# Mutating a minibinder against nitrate reductase

The target is nitrate reductase from Gammaproteobacteria, possibly a single domain of it.

Target sequence: MRNLVWDHLHGYTVPTPLTDIDVIYFDPACRDPERDTELENRLRACATLPWSVKNQARMHKRNGDAPYHSSLDAMSYWVEMETALAARLLTSGQIEIASPFVQHGLFKLHVTPNLKRYKPEVFRQRQHEKGWARRWPKLRFLPAAPIPPHLPD

Starting binder sequence: EKYIEFNGVRFRLLKSYKDKDGKRVLELEVDGDELDVVLSGDVDPAVAAAVLLMVVYIPLKKSKKAKTPEERQEAYRELILLAPLAFYSYNN

Modelled complex:
């Protein structure tokens, strides 16, 4: 999702190629990793895209976190605040758009570390490994713990 | 006339109201298709427009090829079911 925002704000008319499309769900009743693989295969049968399916009820150990209470709760621990944005189809037919944070920086091309789960070395390593600055040169990578502004008298 | 616009796609705003749970609901129209969107947590309309571009862009391409209302609704369901869960992070 953020890639489309970044492409748009850079004036790119050809979408940047997708490497992963992350699908998350929360089912504590079945934590079997093979279930995620089955769901990936079903999604690939519907659309030939690089789907990655992960049950958030089983991911906390891999991530070094306490157990999550929902998909939204799991998202609140992601490395960058601007990536914590989700959409789904409700049984009512409505489209739900959800985020655990107020998204102040996404449309300003900011990339900020999550202060709830502060891992600045992972944040910098992800930027480097994914090549974001090269692909989207207008991105602004902000410090994780800004100094409070001076208050005027 | 009120519009939400992102990446050259315009969504005509038909209604904006709060539901019984206090969540913002947007009723939108694009290319003759009606979308009903609920905002949960701390989502503002500009963020919603960006997400709708992603989840609407693919269904719009399929709906232009759909010959019946049922095929059009199925294109929305197929891509909305897949895309809303899929578009949190596109980068690797």
């Amino acid at each position: 999702m953020r890639n489309l925002v970044w492409d748009h704000l850079h004036g790119y008319t050809v979408p940047t190629p997708l490497t992963d499309i992350d699908v998350i769900y929360f089912d504590p009743a079945c934590r079997d990793p093979e279930r995620d693989t089955e769901l990936e295969n079903r999604l690939r049968a519907c659309a030939t895209l690089p789907w990655s399916v992960k049950n958030q009820a089983r991911m906390h150990k891999r991530n070094g976190d306490a157990p999550y209470h929902s998909s939204l709760d799991a998202m609140s621990y992601w490395v960058e605040m601007e990536t914590a944005l989700a959409a789904r189809l409700l049984t009512s037919g409505q489209i739900e758009i959800a985020s655990p944070f107020v998204q102040h920086g996404l449309f300003k091309l900011h990339v900020t570390p999550n202060l709830k789960r502060y891992k600045p070395e992972v944040f910098r390593q992800r930027q480097h490994e994914k090549g974001w600055a090269r692909r989207w040169p207008k991105l602004r990578f902000l410090p994780a713990a800004p100094i409070p502004p001076h208050l005027p008298d | 006339e009120k519009y939400i616009e992102f990446n050259g796609v315009r969504f005509r705003l038909l209604k904006s109201y709060k539901d019984k749970d206090g969540k913002r609901v947007l009723e939108l129209e694009v290319d003759g298709d009606e979308l009903d969107v609920v905002l949960s947590g701390d989502v503002d309309p500009a963020v919603a427009a960006a997400v709708l571009l992603m989840v609407v862009y693919i269904p719009l391409k399929k709906s232009k090829k759909a010959k019946t209302p049922e095929e059009r609704q199925e294109a929305y369901r197929e891509l909305i079911l897949l895309a809303p869960l899929a578009f949190y992070s596109y980068n690797n």

Every structure and binding outcome here is a computational prediction, and nothing has been measured.

## Leu39→Phe

Binder Leu39, in strand 4, rests against target Ile97. Would Leu39→Phe be expected to raise or lower binding relative to the starting sequence?

Lower it sharply, most likely. The variant has no reliable docked position. Perhaps the rigid ring cannot fit where leucine does.

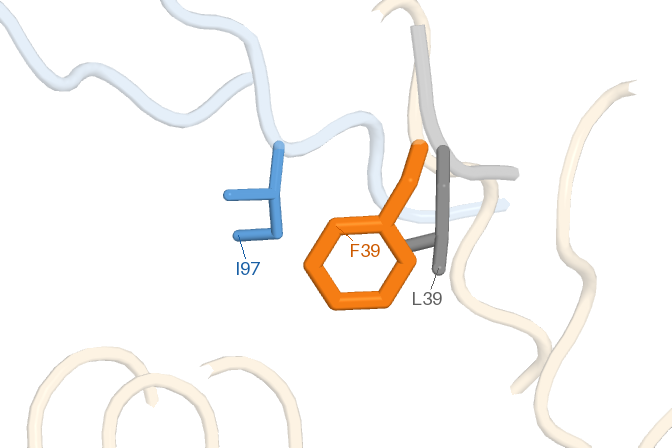
Leu39→Phe beside target Ile97, with the old side chain in gray, the new one in orange and target residues in blue. Throughout, dashed lines are the polar contacts of just the one model drawn; the text follows the consensus of the predictions, so the two can differ.

## Ala50→Ile/Met54→Trp

In the binder's first helix, Ala50 touches target Phe107, and Met54 touches target Met1 and Leu4. Is predicted binding impaired by Ala50→Ile/Met54→Trp?

Yes, impaired, and the binder's placement becomes uncertain. Two larger side chains may crowd this face of the helix, though neither can be blamed individually.

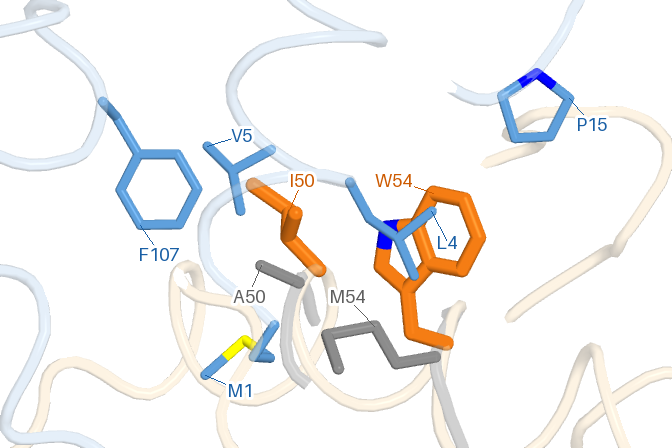
Ala50→Ile/Met54→Trp laid onto the parent's pose, with target Met1, Leu4, Val5, Pro15 and Phe107.

## Asp36→Tyr

Binder Asp36, in strand 4, lies against target Gln94 and pairs through its backbone with target Ile95. What would you expect from Asp36→Tyr?

Expect weaker binding, likely. No dependable complex emerges. A short polar side chain may suit the glutamine better than a bulky ring does.

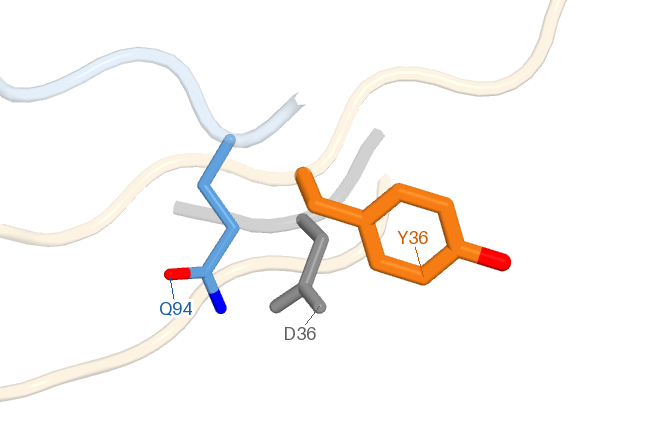
Asp36→Tyr beside target Gln94.

## Asn7→Ala

Asn7, in a binder loop, touches and hydrogen-bonds to target His8. Is the Asn7→Ala variant an upgrade or a downgrade?

A large predicted upgrade, and it becomes the parent sequence. Ala7 still touches His8, without the hydrogen bond. Elsewhere, binder Leu81 meets target Trp51, while binder Val37 leaves target Ile95. The old bond may not have repaid the cost of stripping water from asparagine, and a methyl group may sit more easily against the histidine.

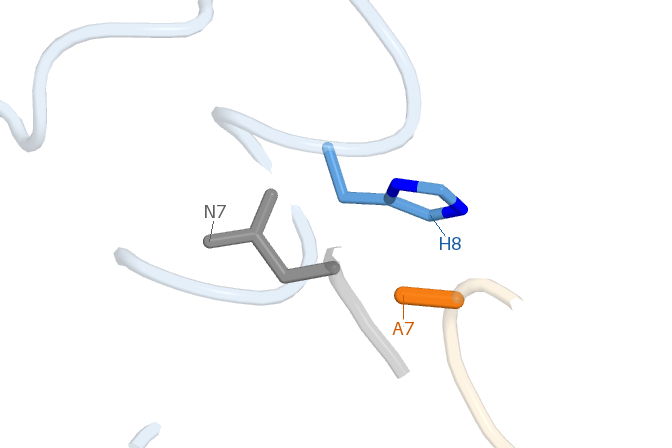
Asn7→Ala beside target His8.

## Val56→Asn/Leu85→Phe

Val56, in the binder's first helix, grazes target Ile95, while binder Leu85, in a loop, has no consistent partner. How does Val56→Asn/Leu85→Phe affect binding strength?

Predicted strength decreases. Phe85 reaches target Met1 and Leu4, but Asn56 makes no lasting contact. Binder Phe6 also loses target Val5, and binder Leu39 loses target Ile97. The new contacts may come at the expense of better ones.

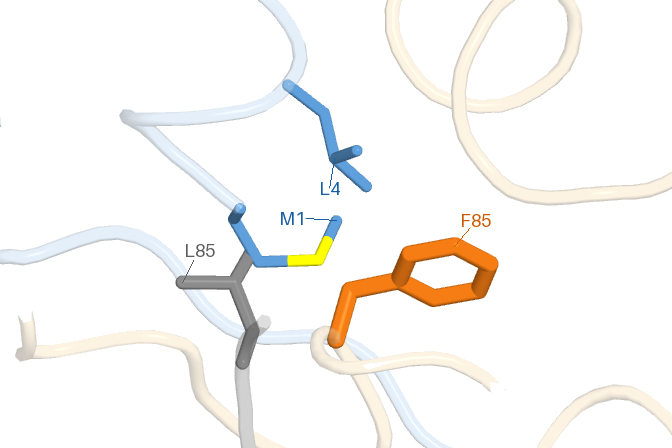
Leu85→Phe near target Met1 and Leu4, with the old binder laid onto the new pose.

## Val51→Leu/Val56→Trp

Also in the first helix, binder Val51 nestles among target Met1, Leu85 and Ile97, and Val56 only brushes target Ile95. Is Val51→Leu/Val56→Trp a help, a hindrance or neither?

A major hindrance, by prediction. Leu51 keeps its partners and adds target Phe107, while Trp56 skims target Met1 and Ala87. Binder Ala7, Leu53 and Met54 lose target His8, Leu4 and Met1, respectively, suggesting that the added bulk displaces the binder from the target's N-terminal end.

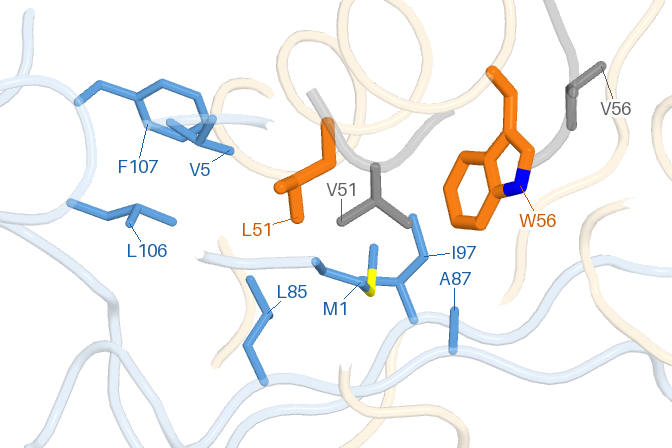
Val51→Leu/Val56→Trp with target Met1, Val5, Leu85, Ala87, Ile97, Leu106 and Phe107.

## Ala86→Gly/Asn91→Asp

These binder loop positions flank strand 5. Ala86 lightly touches target Val23, Ile24 and Ala87, and Asn91 has no regular partner. Would Ala86→Gly/Asn91→Asp be expected to raise or lower binding?

Raise it, most likely, and both mutations join the parent sequence. Asp91 forms salt bridges with target Arg2 and Arg126 and a backbone bond with target Asp20, though it sits near the like charges of Asp20 and Asp22. Gly86 makes only light contacts, and binder Leu85 gains target Leu43. Charge pairing and a more flexible loop are both plausible contributors.

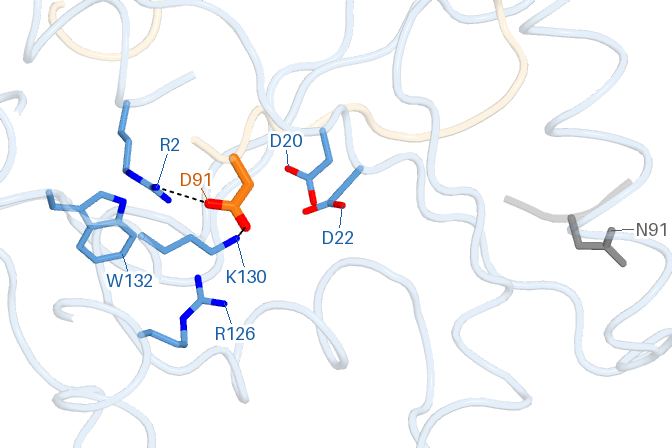
Asn91→Asp with target Arg2, Asp20, Asp22, Arg126, Lys130 and Trp132, the old binder laid onto the new pose.

## Phe87→Trp

Binder Phe87, in strand 5, bonds through its backbone to target Ile24 and lies among target Ile24, Ser71, Ala86, Ala87, Arg88, Glu96 and Ala98. Is predicted binding impaired by Phe87→Trp?

Yes, severely. Trp87 keeps the backbone bond but trades packing against Ile24 for target Leu72. Binder Ser40 and Asp42 lose their backbone bonds to target Ser99, and binder Ala7 leaves target His8. The larger ring may shift this parent's seating.

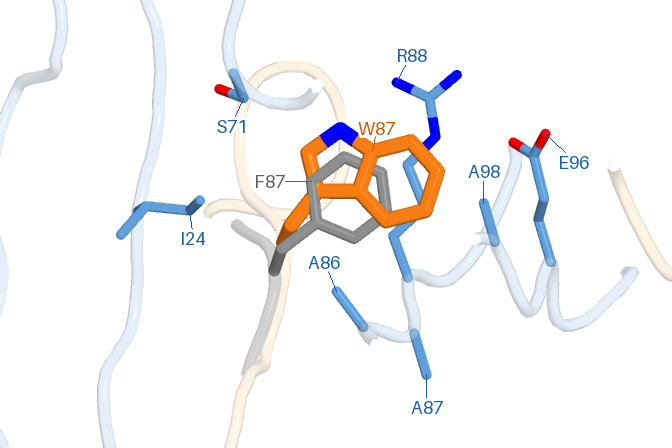
Phe87→Trp among target Ile24, Ser71, Ala86, Ala87, Arg88, Glu96 and Ala98.

## Phe87→Trp/Tyr88→Phe

Next to Phe87 and its pocket, binder Tyr88 touches target Met1 and Val23 and pairs with the backbone of target Ala87. What would you expect from Phe87→Trp/Tyr88→Phe?

Expect much weaker binding. Trp87 no longer rests on target Ile24 or Ser71, Phe88 loses Met1, and binder Ala7 again leaves target His8. Tryptophan alone is enough for a large drop in this parent, so the cost of removing tyrosine's hydroxyl is unclear.

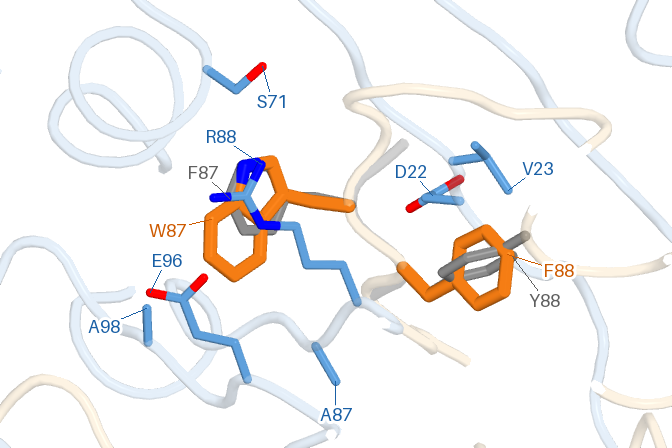
Phe87→Trp/Tyr88→Phe with target Asp22, Val23, Ser71, Ala87, Arg88, Glu96 and Ala98.

## Val38→Thr

Binder Val38, in strand 4, touches target Gln94 and makes backbone bonds with target Ile95 and Ile97. Is the Val38→Thr variant an upgrade or a downgrade?

A steep predicted downgrade, with no trustworthy binding pose. Threonine has nearly valine's shape, which points to polarity as the problem: its hydroxyl may be poorly accommodated beside the paired strands.

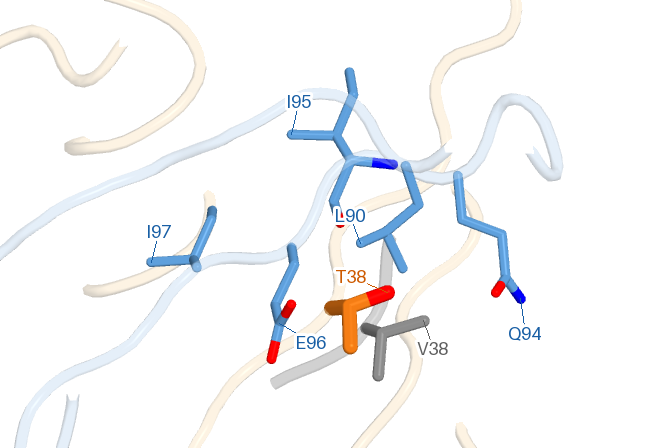
Val38→Thr laid onto the parent's pose, with target Leu90, Gln94, Ile95, Glu96 and Ile97.

## Val51→Asn/Phe87→Trp

Binder Val51 contacts target Met1, Leu85 and Ile97, while Phe87 occupies the pocket by target Ile24 and Ala98. How does Val51→Asn/Phe87→Trp affect binding strength?

Predicted strength falls greatly. Asn51 loses Ile97, Trp87 again swaps Ile24 packing for target Leu72, and binder Ala7 leaves target His8. An amide probably suits the hydrophobic site poorly, but tryptophan could account for the decline by itself.

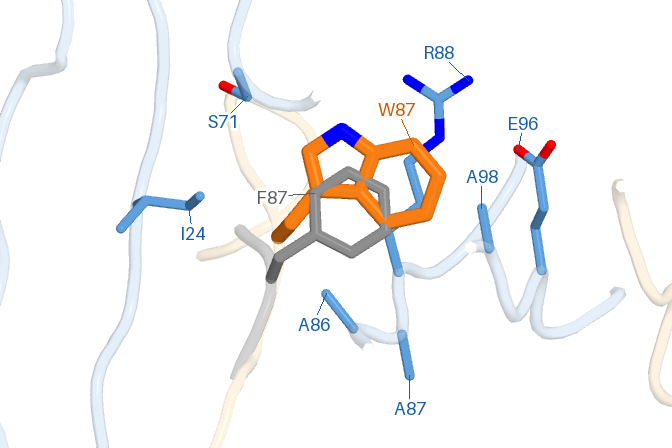
Phe87→Trp in the double variant, with target Ile24, Ser71, Ala86, Ala87, Arg88, Glu96 and Ala98.

## Met54→Gln/Ser89→Ala

Binder Met54 leans on target Met1 and Leu4. Ser89, in strand 5, touches target Trp78 and hydrogen-bonds to the backbones of target Asp22 and Leu85. What is your verdict on Met54→Gln/Ser89→Ala?

Neither help nor hindrance, by prediction, so the parent sequence stays. Gln54 keeps both contacts and adds a hydrogen bond to the Met1 backbone, whereas Ala89 gives up serine's bonds and only grazes the target. A gain and a loss may cancel.

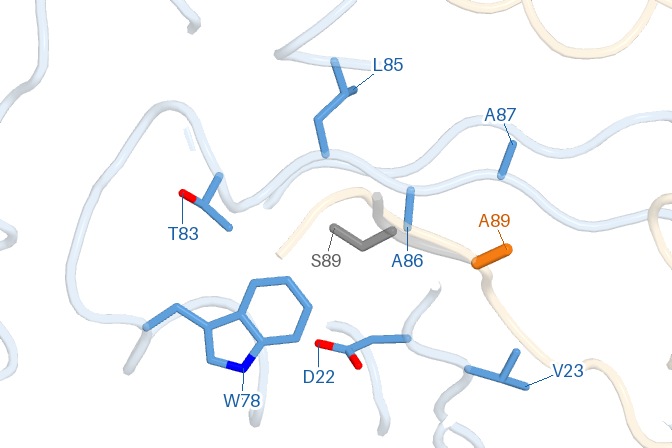
Ser89→Ala with target Asp22, Val23, Trp78, Thr83, Leu85, Ala86 and Ala87.

## Val43→Asp/Leu82→Gly

Val43, in a binder loop, covers target Ile97, Ala98 and Ser99. Leu82, in the second helix, shares a backbone bond with target Leu89. Would Val43→Asp/Leu82→Gly be expected to raise or lower binding?

Lower it greatly, most likely. Neither new residue holds a contact, and binder Phe6 and Ala7 lose target Val5 and His8. A charge is costly to bury against isoleucine, and glycine tends to loosen helices, so either mutation could be responsible.

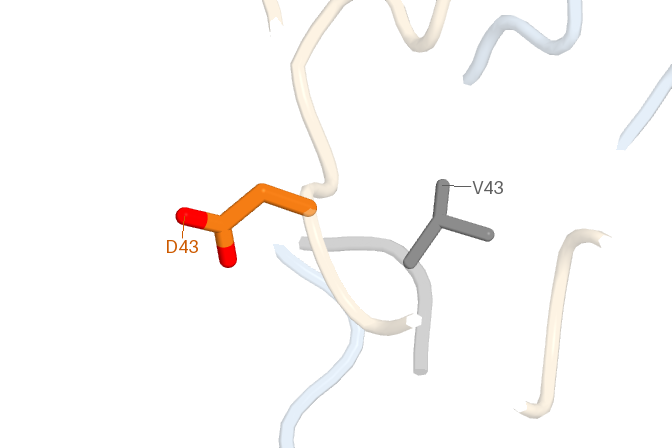
Val43→Asp with the old binder laid onto the new pose and no target residue close enough to draw.

## Met54→Glu/Leu85→Ile

Binder Met54 touches target Met1 and Leu4, and binder Leu85 now lies against target Val23, Leu39 and Leu43. Is predicted binding impaired by Met54→Glu/Leu85→Ile?

Not at all; it is enhanced, and both mutations enter the parent sequence. Glu54 stays on Leu4 and hydrogen-bonds to the Met1 backbone. Ile85 keeps the same three partners, while binder Phe87 stops packing against target Ile24. Glutamine made a similar bond at position 54 without a net gain, so the benefit could reflect glutamate's charge, isoleucine's shape or the retention of binder Ser89.

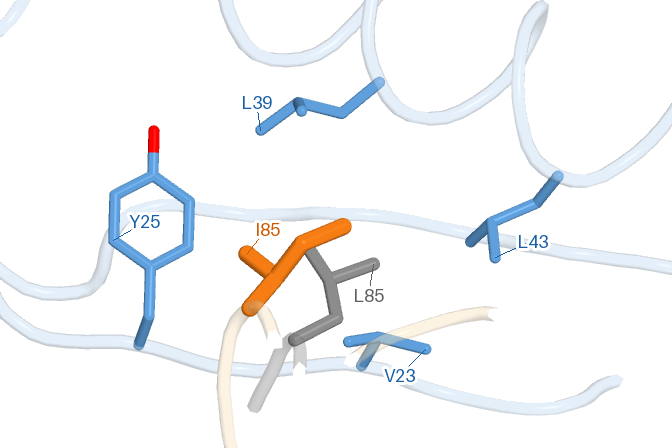
Leu85→Ile with target Val23, Tyr25, Leu39 and Leu43.

## Phe6→Leu/Val55→Gln

Phe6, in the binder's first strand, spans target Leu4, Val5, His8 and Phe107. Val55, in the first helix, touches target Met1. What would you expect from Phe6→Leu/Val55→Gln?

Expect weaker binding, likely. Gln55 keeps Met1, but Leu6 reaches only His8, and binder Leu39 loses target Ile97. Leucine seems too small to cover the patch, though glutamine may share the blame.

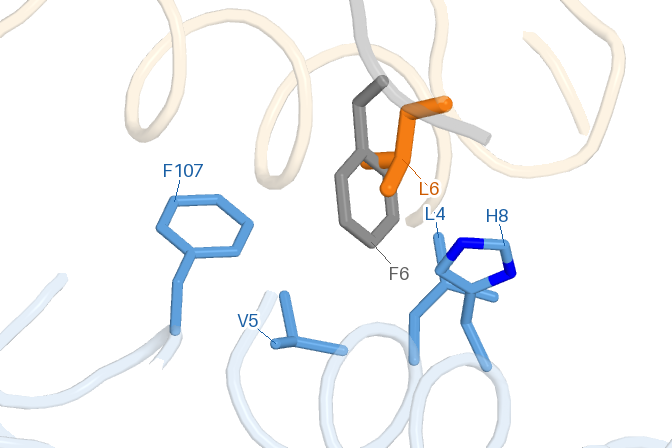
Phe6→Leu with target Leu4, Val5, His8 and Phe107.

## Phe87→Trp with Glu54 and Ile85 in place

In this parent, binder Phe87 sits among target Ser71, Ala86, Ala87, Arg88, Glu96 and Ala98 and keeps its backbone bond to target Ile24. Is Phe87→Trp an upgrade or a downgrade here?

Neither; it is a predicted sideways move and is not kept. Trp87 exchanges Ser71 for target Leu72. The binder's backbone bonds to target Ser99 vanish again, so their loss alone cannot explain the earlier drop. This time there is no Ile24 packing to lose and binder Ala7 stays on target His8, which may be why tryptophan is tolerated.

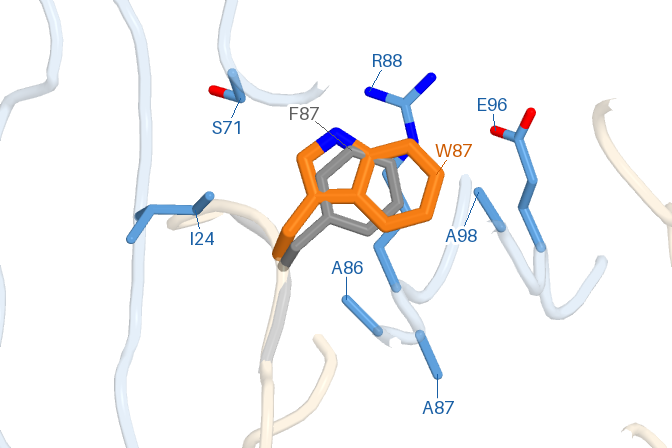
Phe87→Trp with target Ile24, Ser71, Ala86, Ala87, Arg88, Glu96 and Ala98.

## Phe6→Leu/Tyr88→Phe

Binder Phe6 covers target Leu4, Val5, His8 and Phe107, while Tyr88 touches target Val23 and Trp51 and pairs with the backbone of target Ala87. How does Phe6→Leu/Tyr88→Phe affect binding strength?

Predicted strength decreases. Leu6 merely brushes His8 and Phe107. Phe88 loses Trp51 but gains packing with target Met1, Ile21 and Ala87. Both Leu6 variants shed contacts at position 6 and between binder Leu39 and target Ile97, which implicates leucine without isolating it.

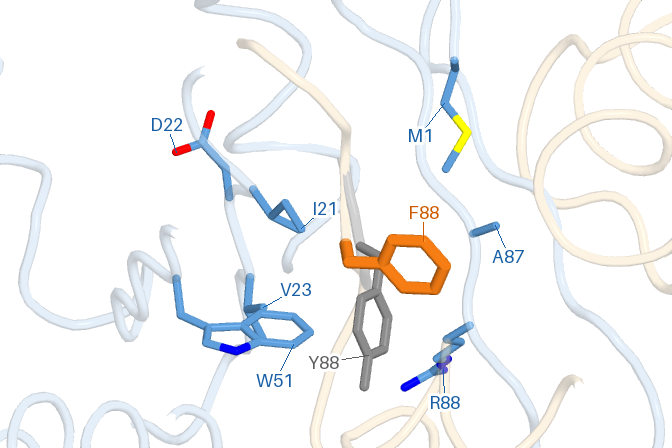
Tyr88→Phe with target Met1, Ile21, Asp22, Val23, Trp51, Ala87 and Arg88.

## What this target wants from a binder

The best design carries Asn7→Ala/Met54→Glu/Leu85→Ile/Ala86→Gly/Asn91→Asp and is predicted to bind far better than the starting sequence.

Final binder sequence: EKYIEFAGVRFRLLKSYKDKDGKRVLELEVDGDELDVVLSGDVDPAVAAAVLLEVVYIPLKKSKKAKTPEERQEAYRELILLAPIGFYSYDN

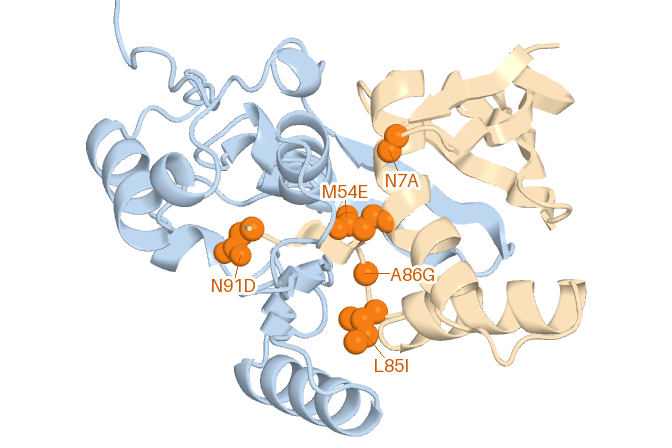
The final complex, with the target in pale blue, the binder in pale orange and the mutated side chains as orange spheres.

The predictions favor two stretches of backbone pairing. Binder residues 36 to 42 run along target Ile95 to Ser99, supported by a short polar Asp36 and aliphatic Val38, Leu39 and Val43. Binder Phe87, Tyr88 and Ser89 bond to target Ile24, Ala87 and Asp22, with Ile85 covering the hydrophobic patch nearby.

Around the target's N-terminal helix, they favor an aromatic ring at binder position 6, a small alanine at 7, a compact valine at 51 and a glutamate at 54 that can reach the Met1 backbone. Gly86 and Asp91 are favored as a pair, although Asp91's salt bridges do not persist in the final model.

The clearest things to avoid, by prediction, are aromatic rings at binder positions 36 and 39 and a hydroxyl at 38. Paired mutations also caution against extra bulk on the first helix and charge at 43. Tryptophan at 87 is neutral at best and strongly harmful in another parent, so a mutation needs judging in the sequence that will carry it.